How does a small helical protein hold on to a surface where greasy phenylalanines and leucines sit among lysines and arginines? It has to cover the hydrocarbon without stranding the charges. Our target, a bacterial putative ATP-dependent zinc protease domain-containing protein, posed that problem.

The target sequence: MTTDFRSFLKRKLKVRTLNNKLLVGWQEWCALSQHGLPALKAKIDTGAKTSALHAHHIEPFKRLHQDYVRFIVHPLQNTTDHPKICTAEVIDQRYVMSSNGHREWRYVIQTPLTLGADTWNIELTLSNRDPLTFRLLLGREALNGRVLINPKAKLCQGRLLQSALQTLYPTH

The starting binder, an 81-residue miniprotein: SLFYYAFSRRFPDLVEEAFSDDIWALFDQMYQAKKAGDEAKDKEVRAQLEALFEGSDKETILKGVFFVYDVNAEDIAEENQ

Co-folded model of the target and the binder:
Amino acid sequence: MTTDFRSFLKRKLKVRTLNNKLLVGWQEWCALSQHGLPALKAKIDTGAKTSALHAHHIEPFKRLHQDYVRFIVHPLQNTTDHPKICTAEVIDQRYVMSSNGHREWRYVIQTPLTLGADTWNIELTLSNRDPLTFRLLLGREALNGRVLINPKAKLCQGRLLQSALQTLYPTH
Amino acid sequence: SLFYYAFSRRFPDLVEEAFSDDIWALFDQMYQAKKAGDEAKDKEVRAQLEALFEGSDKETILKGVFFVYDVNAEDIAEENQ
């Protein structure tokens, strides 16, 4: 079975939607491109209001009388080989209940999220507790009006194979 | 990032508008070489494409196409099986 490249490319660029909303499963690949994170696996977490990003070395600082936070993200779930140092403006701080029932004081940032062919601003709390199964949890505020969820499915907006991940996060 | 760019809703239209039939023929030569396991030809045609568009207003579109090509390399090899 032989196809030409034009047809191949058209198939790979097709976005899965229904009623103008992205079809998602319970987990999806996303990007936080403003922070140099071209691939993060996210849990679709309707039990949470606000989204969360696992980060460590979370250090507040001021620049020109504005509040900022510096933090490190490990985008791949089973390794720390590709640390990303990120900086963002702090837009809020709040207590949140973690998955284990402890309250945490978290900085909140705003950043564009890419999921499928769509990009929009979301709010993220920064969590520095022990690693979750997923680095990124997308809550109801990020998902509202944007997605239709099939809780049985995963990776409806695309799979990223190991070779793709090596291209996005090259080893030194 | 190229991930964001290559999967945007506008990218398919940008690609269709950007390249002549001659350029699509070069893309296809690269693609057929990858399917055949001919790494030398794959790299040669890719280098030709990169040189043709270095500094042009279409260079970012080309990089987006190469991103999709690269992240799907295993699927391309499997199509010949």

All structures and binding effects here were computed, and would need confirming by experiment. Each mutant was compared with the parent sequence, meaning the best design up to that point.

## Mutant 1: three helices

Together, Tyr4→Arg, Glu16→Gln, Asp21→Arg and Phe67→Tyr made the binder inferior to the parent sequence in predicted binding. No reliable pose emerged. Binder Glu16 and Asp21 had both formed salt bridges with target Arg6, so removing those acids may have hurt, though the changes could not be separated.

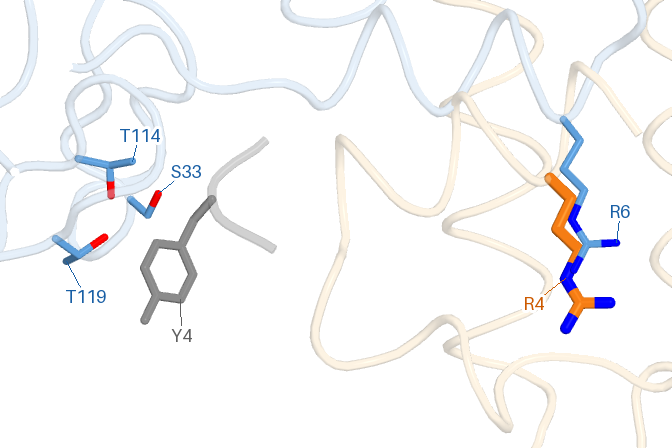
Tyr4→Arg laid onto the earlier pose, with the old side chain gray, the new one orange, and target Arg6, Ser33, Thr114 and Thr119 blue. Dashes in these pictures mark polar contacts in a single prediction; a bond that most other predictions lack is treated as absent in the text.

## Mutant 2: the start of helix 1

The Leu2→Phe mutant was predicted to bind about as tightly as the parent sequence. Neither side chain touched the target steadily. The pose shifted, and binder Tyr4 left target Thr114 and Thr119 at no apparent net cost.

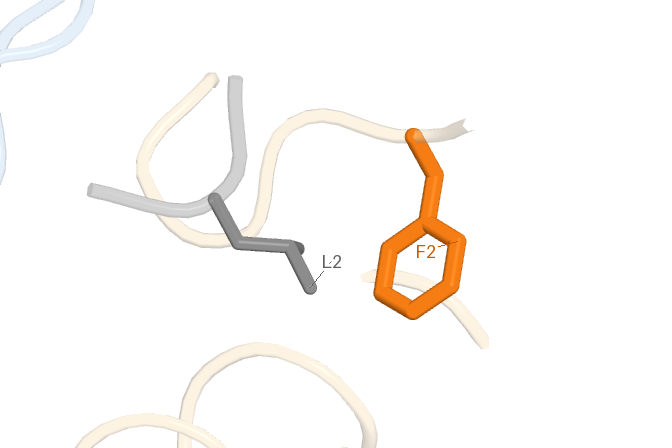
Leu2→Phe, with the old binder laid onto the new pose and no target residue close enough to draw.

## Mutant 3: an acid in helix 5

If tested, Asp75→Val should come out level with the parent sequence. A salt bridge to target Lys12 gave way to glancing contact with Phe8 and Lys12, suggesting that the ion pair contributed little here.

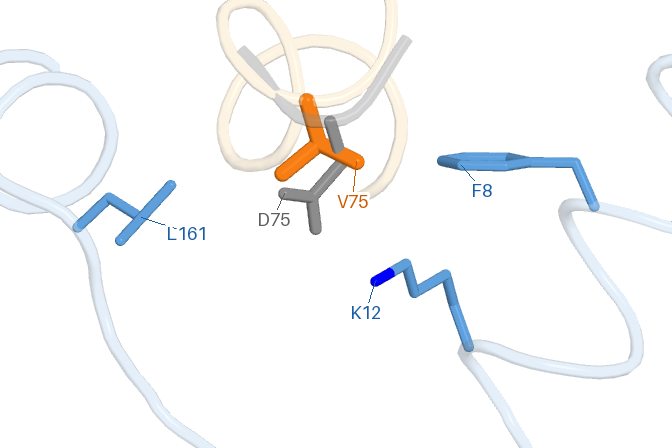
Asp75→Val beside target Phe8, Lys12 and Leu161.

## Mutant 4: like for like

With Phe3→Ile, Arg9→Lys, Phe67→Leu and Val71→Ile introduced, computed affinity held steady. Binder Leu67 lost the contact with target Leu168, but Ile3 picked it up. Lys9 lacked the arginine's salt bridge to target Asp118, a loss the combination tolerated.

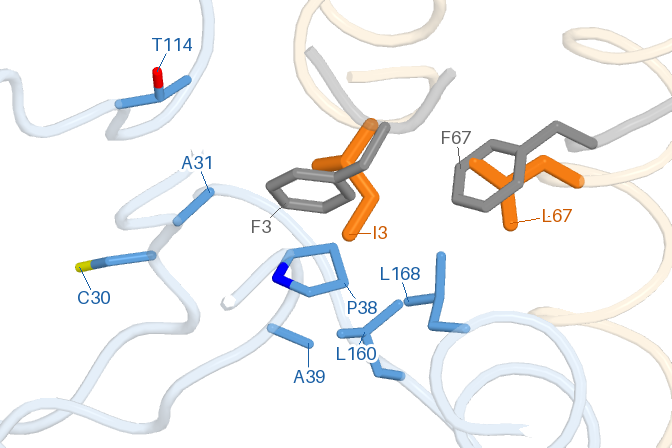
Phe3→Ile and Phe67→Leu among target residues including Ala31, Pro38 and Leu168.

## Mutant 5: position 74

Glu74→Leu yielded a binder expected to grip just as firmly as the parent sequence. Glutamate had rested against target Leu161 and Ser163, while leucine kept only Leu161. Extra hydrocarbon apparently bought nothing there.

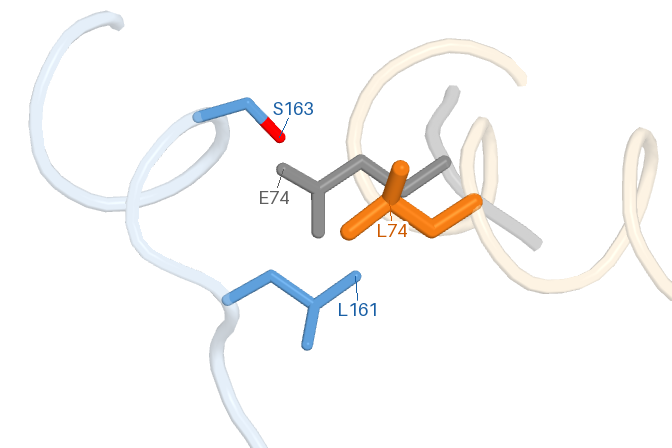
Glu74→Leu beside target Leu161 and Ser163.

## Mutant 6: a serine in helix 1

In modelled binding, Ser8→Met made the binder far superior to the parent sequence. Serine had only grazed target Ala117, whereas the long, flexible methionine settled against Leu13.

The pose shifted too. Binder Leu2 now met target Trp29 and Cys30 and made a backbone hydrogen bond with Pro38, while binder Tyr4 lost its threonine contacts. Both the nonpolar packing and the reseating probably helped. We carried Met8 forward.

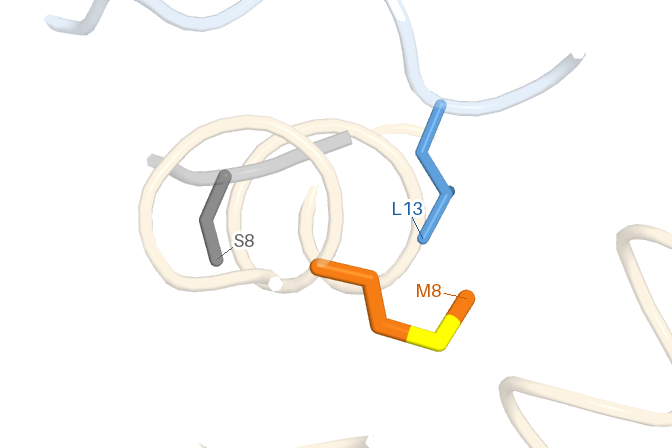
Ser8→Met beside target Leu13, with the old binder laid onto the new pose.

## Mutant 7: position 72

The Asn72→Arg mutant was predicted to bind about as tightly as its new parent. Asparagine in helix 5 had touched target Phe8 and Lys12. Arginine kept only Lys12, with no evident penalty for the neighbouring positive charges.

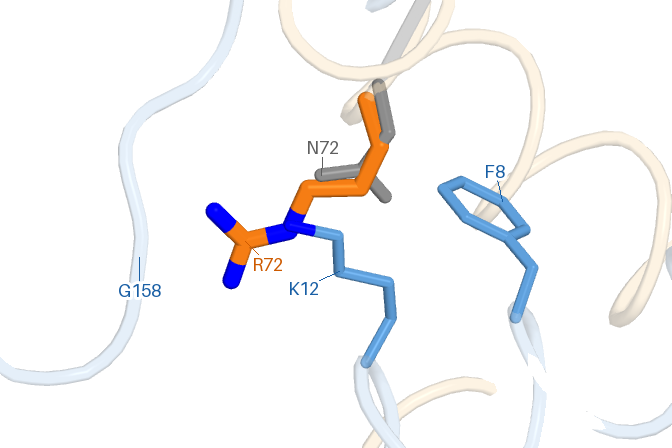
Asn72→Arg beside target Phe8, Lys12 and Gly158.

## Mutant 8: an acid in helix 2

In a test, Glu16→Met should finish ahead of the parent sequence. It traded the salt bridge to target Arg6 for packing against Arg6, Leu9 and Lys10. Arginine and lysine have hydrocarbon stems, and covering these along with the leucine was plausibly worth more than an ion pair. Met16 stayed.

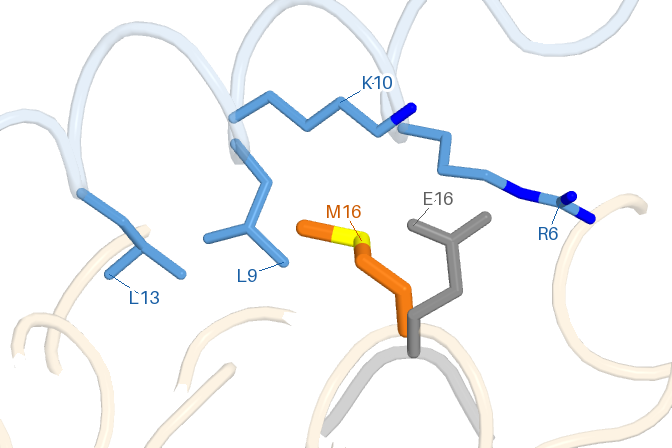
Glu16→Met among target Arg6, Leu9, Lys10 and Leu13.

## Mutant 9: helices 1, 2 and 5

With Tyr5→Ser, Arg10→Lys, Met16→His and Asn72→Met introduced, predicted affinity fell sharply, and no dependable pose remained. Binder Tyr5 had lain against target Leu13 and hydrogen-bonded to the Lys12 backbone, a reach serine would lack. Replacing Met16 may also have mattered, but no change was isolated.

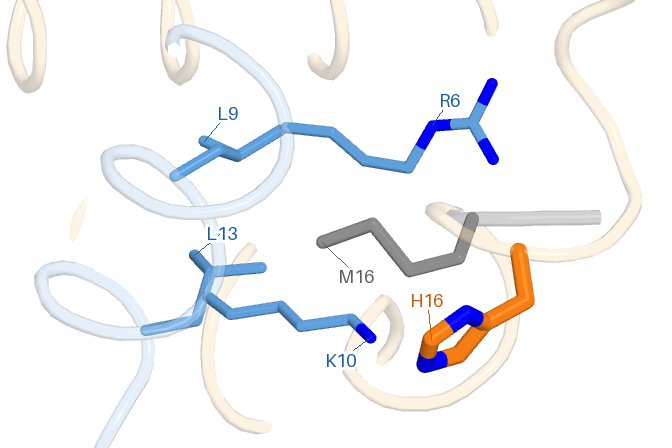
Met16→His laid onto the earlier pose, near target Arg6, Leu9, Lys10 and Leu13.

## Mutant 10: helices 1, 3 and 5

Met8→Gln, Gln32→Asn, Val68→Leu and Asp75→Phe yielded a binder expected to grip far less firmly than the parent sequence. Its placement was uncertain. Glutamine made the contact with target Leu13 polar, leucine added bulk near target Leu9, and phenylalanine removed salt bridges to target Lys12 and Arg159. Any of these could have contributed.

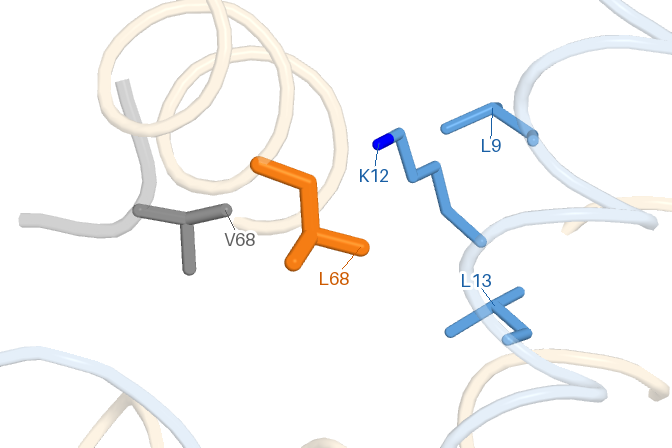
Val68→Leu near target Leu9, Lys12 and Leu13.

## Mutant 11: a hydroxyl in helix 3

Tyr31→Phe left the binder on par with the parent sequence in computed binding. Both rings lay against target Asp4, Phe5 and Phe8, so the hydroxyl seemed dispensable. We kept the parent.

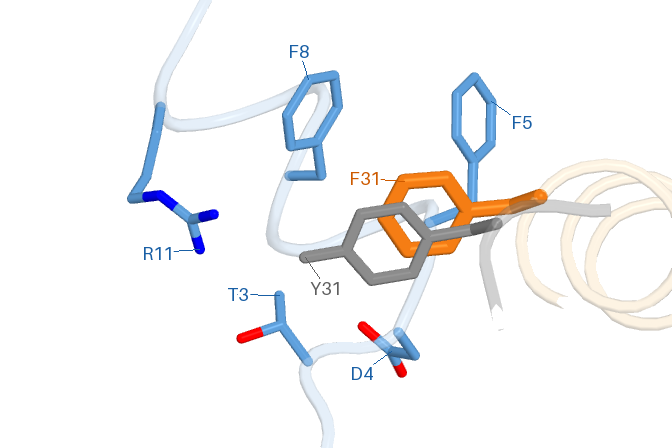
Tyr31→Phe beside target Thr3, Asp4, Phe5, Phe8 and Arg11.

## Mutant 12: position 2 revisited

This time, the Leu2→Phe mutant was predicted to bind less tightly than the parent sequence. Leucine now had something to lose: packing with target Trp29, Cys30, Ala39 and Leu160, and the backbone bond to Pro38. Phenylalanine lay against Ala31, Pro38 and Thr114 instead, apparently a poor exchange in this background.

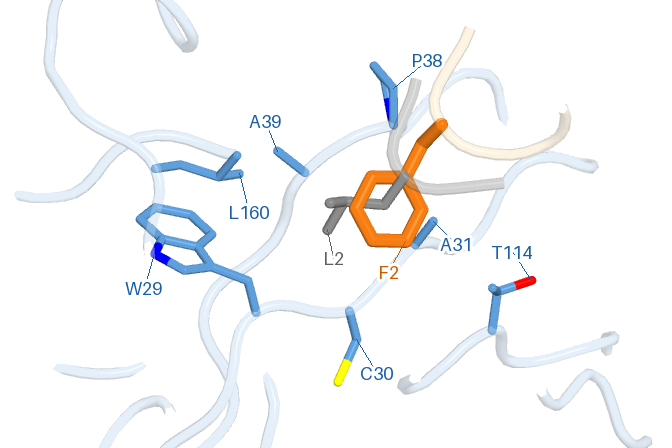
Leu2→Phe among target residues including Trp29, Cys30, Ala31, Pro38 and Thr114.

## Mutant 13: an alanine in helix 1

If tested, Ala6→Pro should fall behind the parent sequence. Proline kept target Ala117 and added Thr114, but binder Leu2 lost target Trp29 and Cys30. Lacking an amide hydrogen, proline may have distorted the start of the helix.

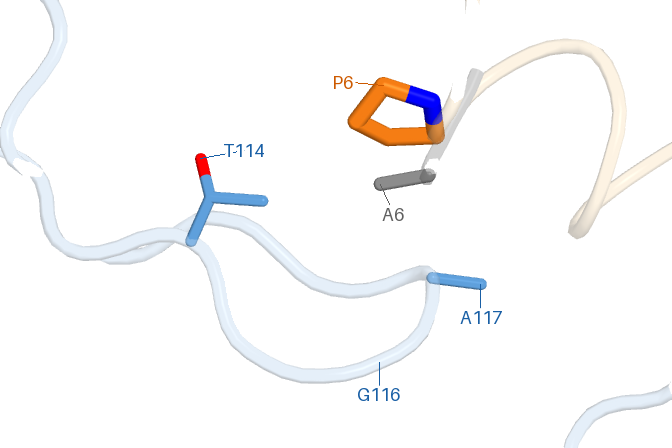
Ala6→Pro beside target Thr114, Gly116 and Ala117.

## Mutant 14: three rings and a lysine

With Leu2→Phe, Ala6→Lys, Tyr31→Phe and Asn72→Phe introduced, modelled affinity rose above that of the parent sequence. Binder Phe72 kept target Phe8 and Lys12 and added Leu160, while Lys6 lay against target Thr114 in place of Ala117. Phe2 and Phe31 sat as they had singly.

On this parent, Phe2 alone had been unfavorable and Phe31 neutral. That pointed to Lys6, Phe72 or cooperation among the changes, without singling one out. We carried all four forward.

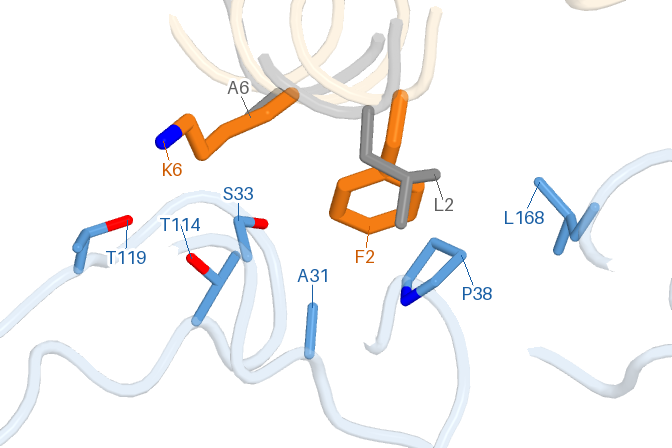
Leu2→Phe and Ala6→Lys near target Ala31, Pro38 and Thr114, with the old binder laid onto the new pose.

## Mutant 15: a valine in helix 5

Val68→Glu yielded a binder predicted to grip far less firmly than the parent sequence. Valine had rested on target Leu9. Glutamate kept that contact, reached Leu13 and formed a salt bridge with Lys12, but the pose shifted and binder Phe2 left target Ala31 and Pro38. Stripping water from a carboxylate beside leucines probably cost more than the ion pair repaid.

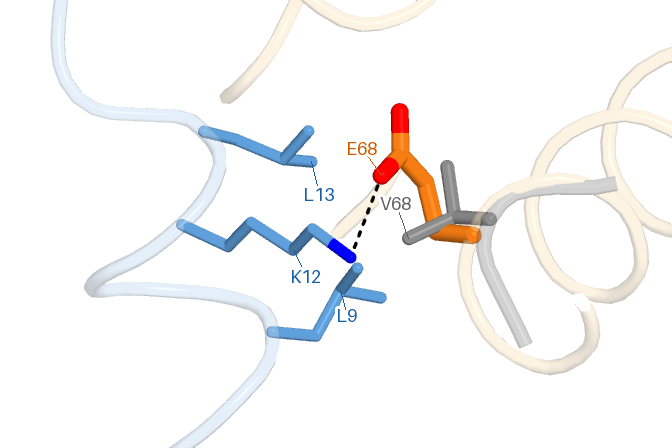
Val68→Glu beside target Leu9, Lys12 and Leu13, with the old binder laid onto the new pose.

## What this target wanted

Mutant 14 was the best design, with a confidently modelled interface and far better predicted binding than the start.

Its sequence: SFFYYKFMRRFPDLVMEAFSDDIWALFDQMFQAKKAGDEAKDKEVRAQLEALFEGSDKETILKGVFFVYDVFAEDIAEENQ

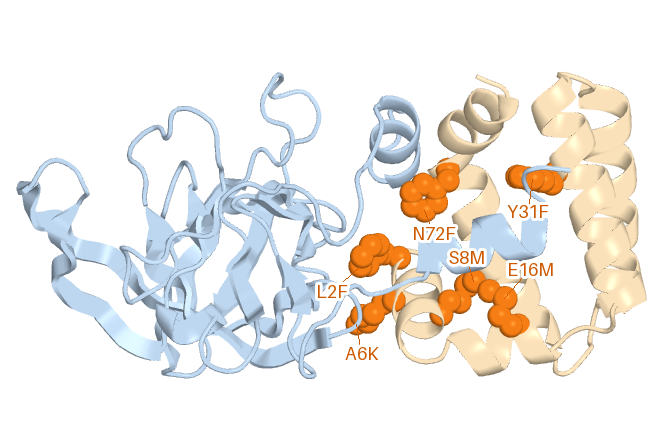
The final complex, with the target pale blue, the binder pale orange, and side chains that differ from the start as orange spheres.

Above all, the predictions favored nonpolar cover for the target helix bearing Phe5, Phe8, Leu9 and Leu13. Binder Trp24, Phe27, Phe31, Val65, Val68, Tyr69 and Phe72 supplied much of it. The clearest individual gains came from methionines at binder positions 8 and 16.

Around that core, binder Tyr5 and Arg9 hydrogen-bonded to the target backbone, and Asp21, Asp75, Glu78 and Glu79 paired with target cations. Yet the salt bridges removed singly, at binder positions 16 and 75, appeared dispensable, and the preference at position 2 depended on its surroundings.

The predictions argued against proline at binder position 6 and against putting an acid in place of the small, nonpolar Val68, even with a lysine within reach.